Biochemist: What catches my eye on this target, a CarD family transcriptional regulator from Eubacteriales, is a tryptophan sitting in a helix at the heart of the site. Here are the two chains, each numbered from its first residue.
Target sequence: MYTVGEKVAHPMHGAGVIEQILPREEGGKERLFYLLRLCVGSMTLLLPCDSCGAVGLRPTVSREEAQNLLDSLEEIPVCQEGNWNQRYKDNMQRIRSGDLEQVAVVIRSLRRRDGQKNLSTGERKMLSSAKKILVSELSLVLEQDYGQIEHIVEKTLV
Starting binder, a 64-residue minibinder: NEEEEYEKIGDELFDIIYKNRFHLSIEEIIKIAKKKFPDYPDFAVEFIKDDYEFTFGSKDILLQ

Predicted structure:
Amino acid sequence: MYTVGEKVAHPMHGAGVIEQILPREEGGKERLFYLLRLCVGSMTLLLPCDSCGAVGLRPTVSREEAQNLLDSLEEIPVCQEGNWNQRYKDNMQRIRSGDLEQVAVVIRSLRRRDGQKNLSTGERKMLSSAKKILVSELSLVLEQDYGQIEHIVEKTLV
Amino acid sequence: NEEEEYEKIGDELFDIIYKNRFHLSIEEIIKIAKKKFPDYPDFAVEFIKDDYEFTFGSKDILLQ
């Protein structure tokens, strides 16, 4: 389904580029895999081509969509309704949605709570993951330095 | 209070997942968690399913 050179987003690892499509033998049968180079770190992911739907792999947003989101980060709402476990579940669902605006809601909401009280270990890891997902996709799509996008996100989503 | 109790349990559940993620199935991890937190079985199950899928949602092979 995806082609070599296509920009994609993994729901857990962030954005990357399809570098190769290779056959591999698995259980005596040949199966096609994407070789996905992730933006963050020097990591490469080997993902079965027939599993992408179940994984939640998607094309990145358009350049226009990425720029519009970056320009409107100050308008991202905070959502802190419910008790700790409800907020944790809601934020996890927002990250899983594949909607970058929802990922930004998670970042801002957790940053706001961190300013009020220290985040739990799980919340801090969730915040780190959400930032990685948003920054990697914006950086890849807009072709801008990861650190520069990270700085904008850190200053704005508070 | 209840919020602090849930937060502490959540961190302990996270640790159980993290320590066992490579050698136990999700079902085995759920059994451990239910035994450790018998008063919060529904919370333990839901937390583990959500966090496990968030962390290990595919059988991806990471190459470095």
């Amino acid at each position: 389904m995806y082609t070599v050179g296509e920009k994609v987003a993994h729901p857990m690892h962030g954005a990357g580029v399809i570098e190769q499509i290779l056959p591999r033998e698995e259980g005596g049968k040949e199966r096609l895999f994407y070789l996905l180079r992730l933006c963050v770190g020097s990591m490469t992911l080997l993902l079965p081509c027939d599993s992408c739907g179940a994984v939640g792999l998607r094309p990145t947003v358009s350049r226009e969509e990425a720029q519009n989101l970056l320009d409107s980060l100050e308008e991202i709402p905070v959502c802190q309704e419910g008790n700790w476990n409800q907020r944790y579940k809601d934020n996890m669902q927002r990250i899983r949605s594949g909607d970058l605006e929802q990922v930004a809601v998670v970042i801002r909401s957790l940053r706001r709570r961190d300013g009020q009280k220290n985040l739990s270990t799980g919340e801090r890891k969730m915040l780190s993951s959400a930032k990685k997902i948003l920054v990697s996709e914006l950086s890849l799509v807009l072709e801008q330095d990861y650190g520069q996008i990270e700085h904008i996100v850190e200053k704005t989503l508070v | 209070n209840e919020e602090e109790e849930y937060e502490k349990i959540g961190d302990e559940l996270f640790d159980i997942i993290y320590k066992n993620r490579f050698h136990l199935s999700i079902e085995e991890i759920i059994k451990i968690a239910k035994k450790k937190f018998p008063d919060y079985p529904d919370f333990a199950v839901e937390f583990i399913k959500d966090d496990y899928e968030f962390t290990f949602g595919s059988k991806d092979i990471l190459l470095q």

Structural biologist: That tryptophan is W84. Nearby on the target are Y88, the greasy M92 and M126, and a good deal of positive charge: R87, K89, R96, R113, K117 and K125. E123 is a lone acid among them. Bear in mind that every structure and every outcome we discuss is computed; none is a laboratory measurement.

Biochemist: Start with I61, in the loop near the binder's C-terminus. For the I61V variant, which way does binding move?

Structural biologist: No directional change is predicted, so the starting design remains the incumbent. It has no pose reliable enough to read contacts from, and neither does this mutant. Valine is only a slightly smaller greasy side chain, so a small effect is plausible.

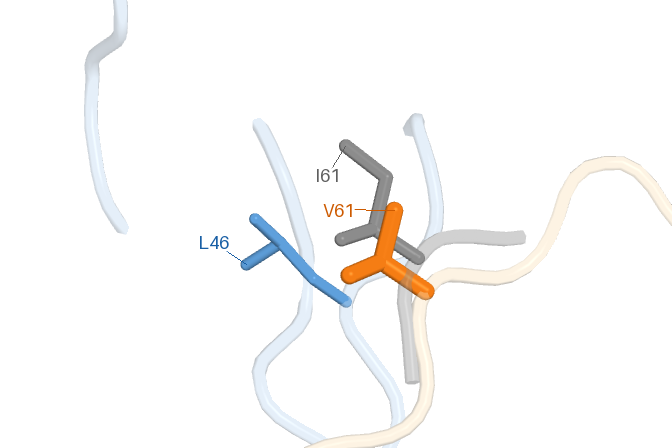
Close-up of I61V near target residue L46, with the old side chain in gray, the new one in orange and the target in blue. Here and below, any dashes link polar atoms that lie close in one sampled model; the text follows the consensus of the predictions, so the two can differ.

Biochemist: Same position, but a charge this time. Would I61K help or hurt the interaction?

Structural biologist: Neither, really, according to the prediction, and the incumbent stays. Valine and lysine are very different, so perhaps little depends on this side chain. Without a trustworthy pose, that is only an inference.

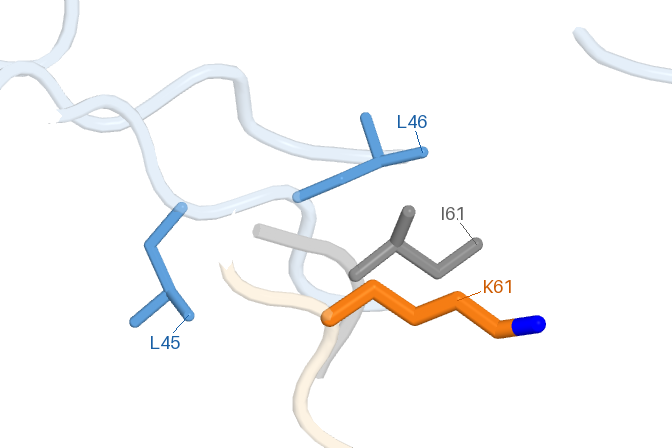
Close-up of I61K with target residues L45 and L46.

Biochemist: Now a double mutant, E7F+F43Q. The first change is in helix 1, the second in helix 3. Is it a worse binder than the incumbent?

Structural biologist: Yes, it is predicted to bind worse, and it is set aside. One change removes an acid and adds an aromatic ring; the other trades an aromatic ring for a polar chain. We can't tell which one matters, and there are no dependable contacts to consult.

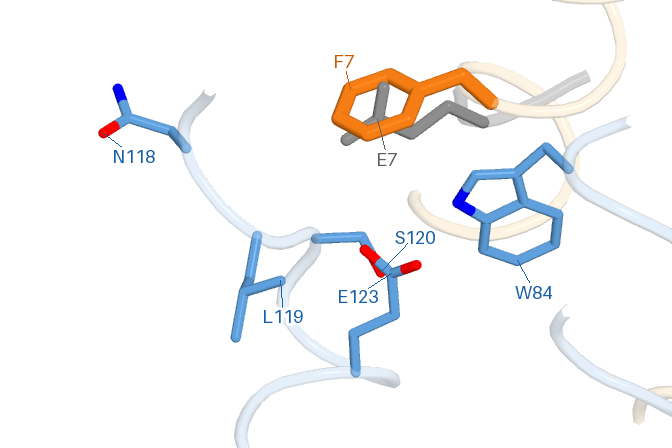
Close-up of E7F with target residues W84, N118, L119, S120 and E123.

Biochemist: Next, E3Q+D11R+E46M: two positions in helix 1 and one in helix 3. Does binding get worse or better?

Structural biologist: Worse, most likely, so the incumbent holds. All three changes remove a negative charge, and D11R adds a positive one. Against a site this basic, that could plausibly cost attraction, but the three effects can't be separated.

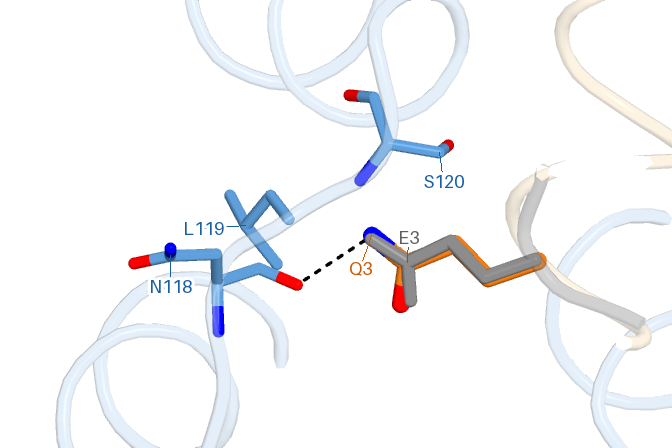
Close-up of E3Q, with the old binder laid onto the new pose, near target residues N118, L119 and S120.

Biochemist: Take D11 alone, then, and make it greasy. Which direction does D11L go?

Structural biologist: Binding is predicted to deteriorate, and the incumbent is unchanged. Here the loss does belong to one position. Leucine can't supply aspartate's charge or polarity, which may be the reason, though no reliable pose confirms it.

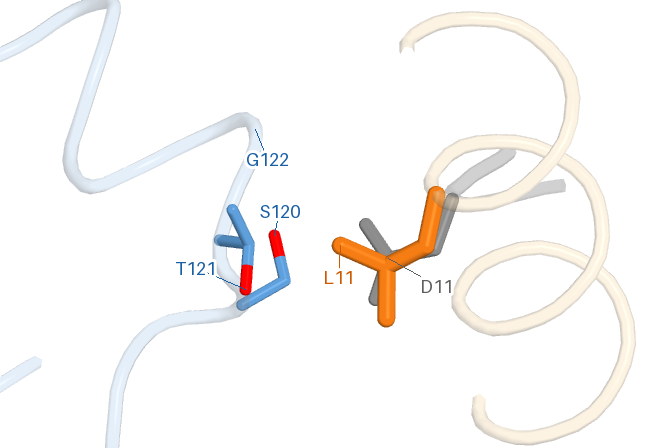
Close-up of D11L with target residues S120, T121 and G122.

Biochemist: Back to the C-terminal loop. Would L63F help or hurt?

Structural biologist: Neither, by the prediction; the incumbent stays. Both side chains are greasy, phenylalanine being the bulkier. The models give no dependable contacts to explain more.

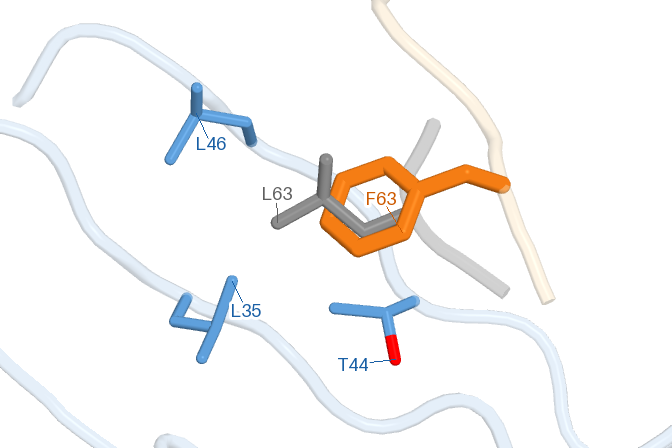
Close-up of L63F with target residues L35, T44 and L46.

Biochemist: Now E3D+F54L. One shortens an acid in helix 1, the other replaces a ring with a smaller greasy chain in helix 3. Is this mutant a worse binder?

Structural biologist: No, it is predicted to bind far better, and it becomes the incumbent. It also has a pose we can read. D3 packs against the target's W84, hydrogen-bonds to that residue's backbone and forms salt bridges with R87 and R113. L54 packs against M92 and M126. An acid facing arginines and a greasy chain facing methionines both make sense, but the changes came together, so neither gets sole credit.

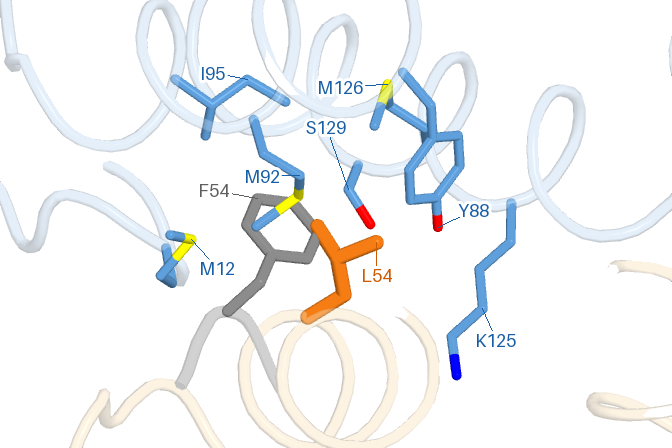
Close-up of F54L with target residues M12, Y88, M92, I95, K125, M126 and S129.

Biochemist: D50 is also in helix 3. Does D50I make binding worse or better?

Structural biologist: Better, most likely, and by a large margin, so I50 is carried forward. D50 packs on the target's M92 and has a salt bridge with R96. I50 gives up that salt bridge but packs on Y88, K89 and M92. The likely reason is that a greasy side chain suits this patch better than a charged one.

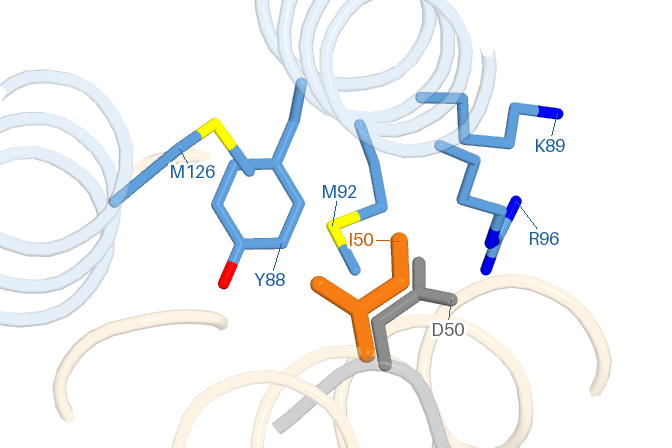
Close-up of D50I with target residues Y88, K89, M92, R96 and M126.

Biochemist: What about D3F+D60S, in helix 1 and the C-terminal loop? Which way does binding go?

Structural biologist: It is predicted to deteriorate severely, so both changes are dropped. F3 keeps only packing on the target's N83, losing D3's contacts with W84, R87 and R113. S60 still hydrogen-bonds to H10 but loses H13 and L47. An uncharged ring can't replace an acid's salt bridges, which probably hurts, though D60S may share the blame.

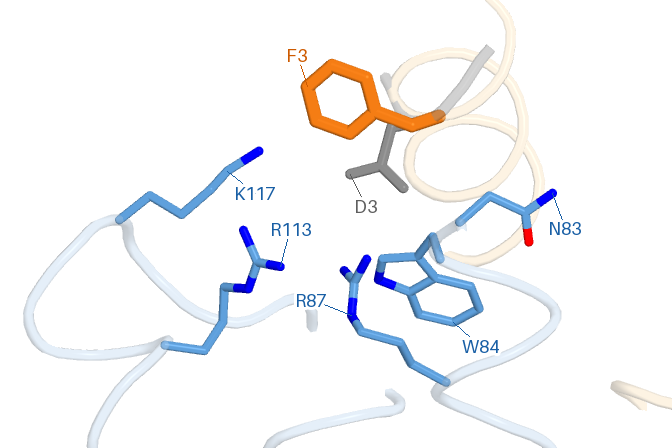
Close-up of D3F with target residues N83, W84, R87, R113 and K117.

Biochemist: Try reversing the charge at position 7 in helix 1. Would E7R help or hurt?

Structural biologist: Neither, really, in the prediction, and E7 stays. E7 packs on W84 and has salt bridges with the target's R113 and K117, but sits near the like-charged E123. R7 keeps W84, adds packing on S120 and hydrogen-bonds to the backbone of N118, yet now lies near the like-charged K117. The binder's E4 picks up a salt bridge with K117. Gains and losses may roughly cancel.

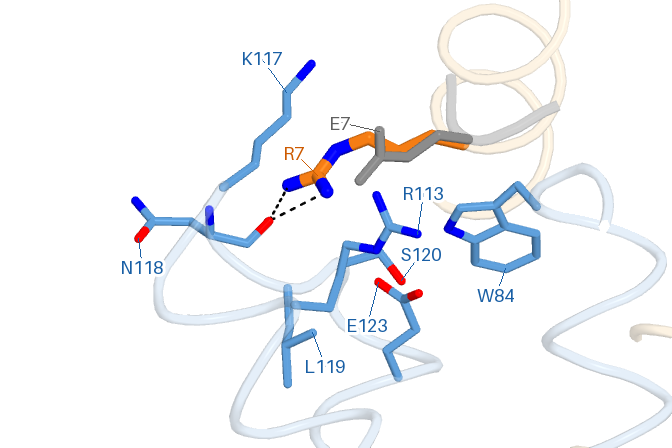
Close-up of E7R with target residues W84, R113, K117, N118, L119, S120 and E123.

Biochemist: Just before it in the same helix is Y6. Is Y6S a worse binder than the incumbent?

Structural biologist: Yes, it is predicted to bind far worse, and Y6 is kept. The tyrosine packs on the target's N83, W84 and N85; the serine manages only a hydrogen bond to N85. This is a single change, so the loss traces to this position, most likely because serine is too small to replace the ring against W84.

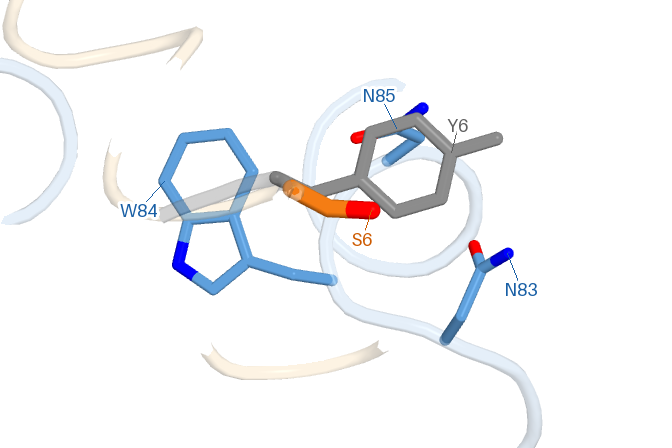
Close-up of Y6S with target residues N83, W84 and N85.

Biochemist: Now F47M+E53D+L63W, two changes in helix 3 and one in the C-terminal loop. Worse or better?

Structural biologist: Worse, most likely, and the incumbent survives. M47 still packs on the target's W84 and Y88. D53 keeps its salt bridge with R96 but loses packing on M12, as might be expected of a shorter acid. W63 stays on L46 but loses its contacts with T44. No single change can be blamed.

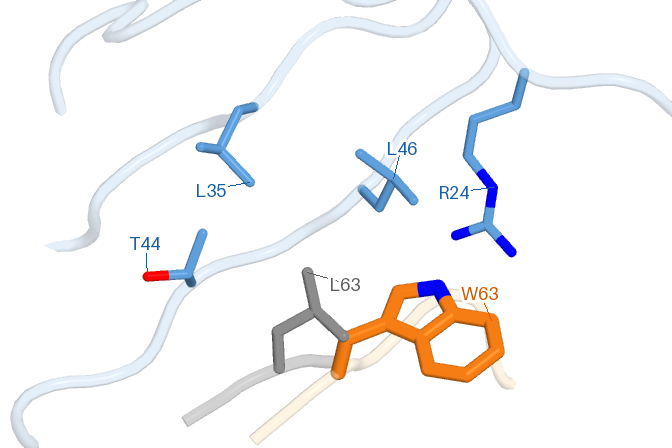
Close-up of L63W with target residues R24, L35, T44 and L46.

Biochemist: Another triple: G10S in helix 1, E46D in helix 3 and D60Y in the C-terminal loop. Which direction?

Structural biologist: Binding is predicted to improve, and all three changes join the incumbent. G10 has no steady contact with the target, while S10 packs on W84. D46 keeps E46's packing on K89 and adds a salt bridge to it. Y60, however, loses D60's contacts with H10 and H13 and only grazes L46 and L47. The gains at 10 and 46 may outweigh that loss, but the changes were never tested apart.

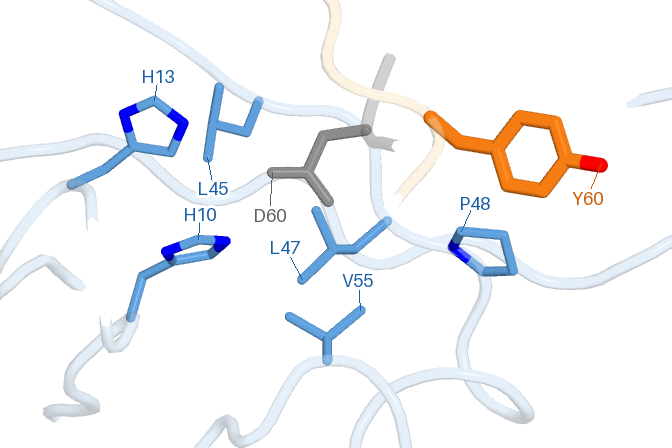
Close-up of D60Y with target residues H10, H13, L45, L47, P48 and V55.

Biochemist: Return to position 7 with a greasy, uncharged chain. Would E7M help or hurt?

Structural biologist: Neither, as far as the prediction goes, so E7 remains. M7 keeps the packing on W84 and adds S120, but loses the salt bridge with the target's K117. The binder's E4 again takes up a salt bridge with K117, which may offset the loss.

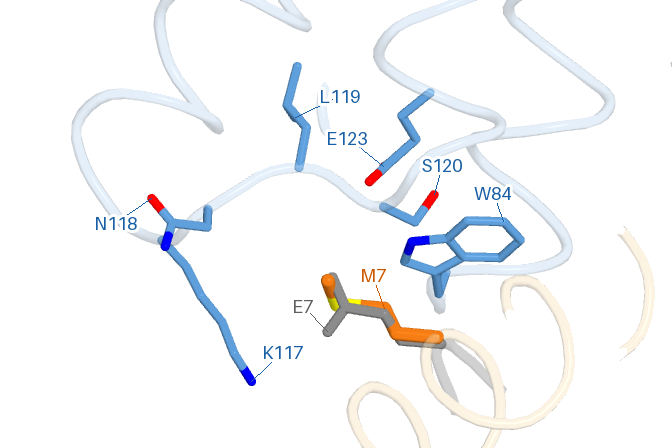
Close-up of E7M with target residues W84, K117, N118, L119, S120 and E123.

Biochemist: Next, Y6H+L54F+Y60R, spanning helix 1, helix 3 and the C-terminal loop. Is it a worse binder?

Structural biologist: Yes, it is predicted to bind far worse, and none of it is kept. H6 makes only slight contact with the target's W84 and N85. F54 actually touches more, adding M12 and S129 to M92 and M126, and R60 gains a salt bridge with the target's E26. Elsewhere, D3 loses R87 and D51 loses K125. The weakened contact at position 6 is a reasonable suspect, since Y6S also fares badly, but this mutant doesn't isolate it.

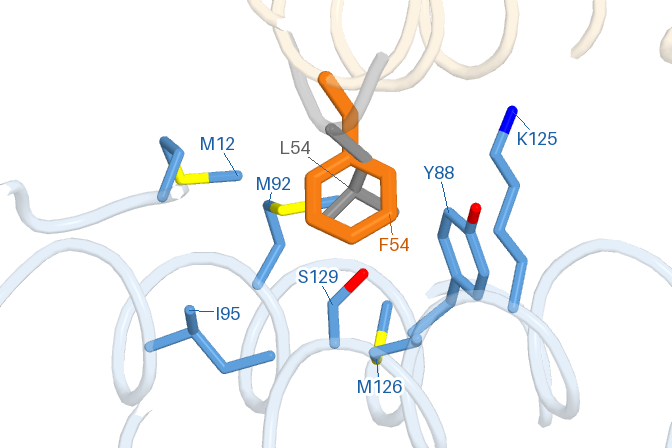
Close-up of L54F with target residues M12, Y88, M92, I95, K125, M126 and S129.

Biochemist: E2S+E7D+E53Q alters three acids, two in helix 1 and one in helix 3. Worse or better?

Structural biologist: Worse, most likely; the incumbent stands. S2 loses E2's contacts with the target's N83. D7 loses the salt bridge with K117, and Q53 loses the one with R96 along with packing on M12. Fewer charge pairings with a basic site probably hurt, but the shares are unknown.

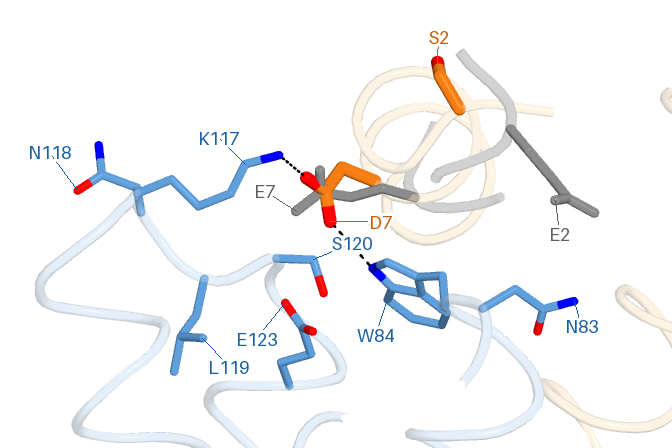
Close-up of E7D and E2S with target residues N83, W84, K117, N118, L119, S120 and E123.

Biochemist: And position 50 again, with a large aromatic: which way does I50Y go?

Structural biologist: Binding is predicted to deteriorate, so I50 is retained. Y50 keeps Y88, K89 and M92 and even adds R96, so its own contacts don't explain the loss. Nearby, D46 no longer packs on K89, nor F47 on G122; the larger side chain may disturb its neighbors.

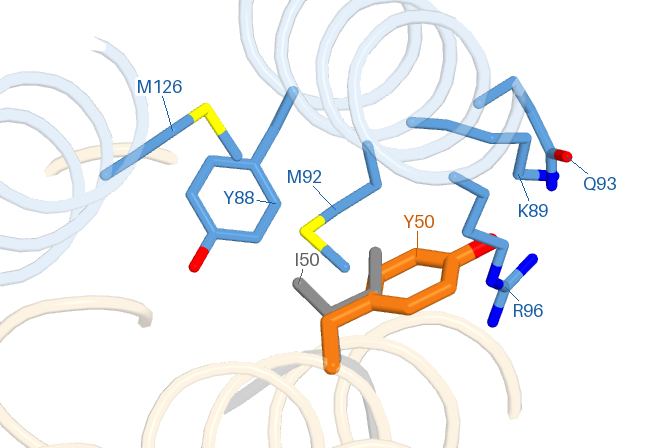
Close-up of I50Y with target residues Y88, K89, M92, Q93, R96 and M126.

Biochemist: So where does that leave us?

Structural biologist: With the G10S+E46D+D60Y mutant as the overall best, built on E3D+F54L and D50I. It is predicted to bind far better than the starting design.
Final binder: NEDEEYEKISDELFDIIYKNRFHLSIEEIIKIAKKKFPDYPDFAVDFIKIDYELTFGSKYILLQ

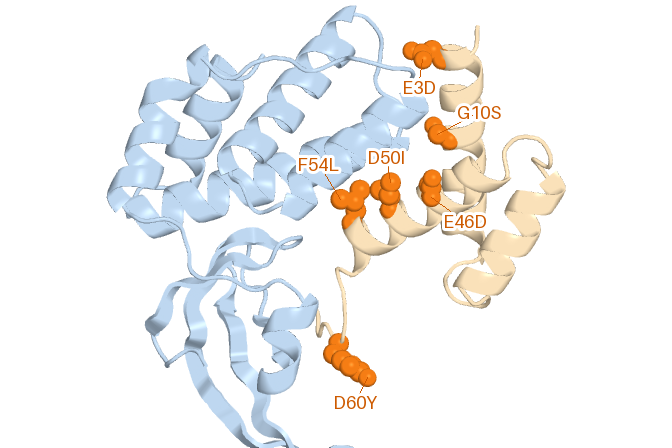
The whole final complex, with the target in pale blue, the binder in pale orange and the side chains that differ from the start as orange spheres.

Biochemist: What does this target want from a binder, then?

Structural biologist: The predictions favor two helices doing different jobs. In helix 1, keep a tyrosine at position 6 against W84 and its neighbors; serine there is the clearest single loss. An aspartate at 3 suits R87 and R113, though its evidence comes from combined changes. Keep D11 too: leucine alone is predicted to hurt, and in the final pose D11 hydrogen-bonds to the backbone of T121.

In helix 3, position 50 wants a mid-sized greasy chain over Y88 and M92, since isoleucine is predicted to beat both aspartate and tyrosine there. L54 suits M92 and M126, F47 covers W84 and Y88, and E53 pairs with R96; alternatives at those three appear only in mixed mutants, so hold those lessons more loosely. The same goes for D46 facing K89.

Biochemist: And where is there freedom?

Structural biologist: In the predictions, position 7 tolerates glutamate, arginine or methionine about equally. Position 61 looks indifferent too, but only in the starting design, before there is a readable pose. What to avoid is losing the ring against W84, or stripping out several acids at once from a binder facing so many basic residues, though positions 7 and 50 show that not every acid is needed. Nor should you assume that a bigger side chain with more contacts means stronger predicted binding; I50Y argues against that.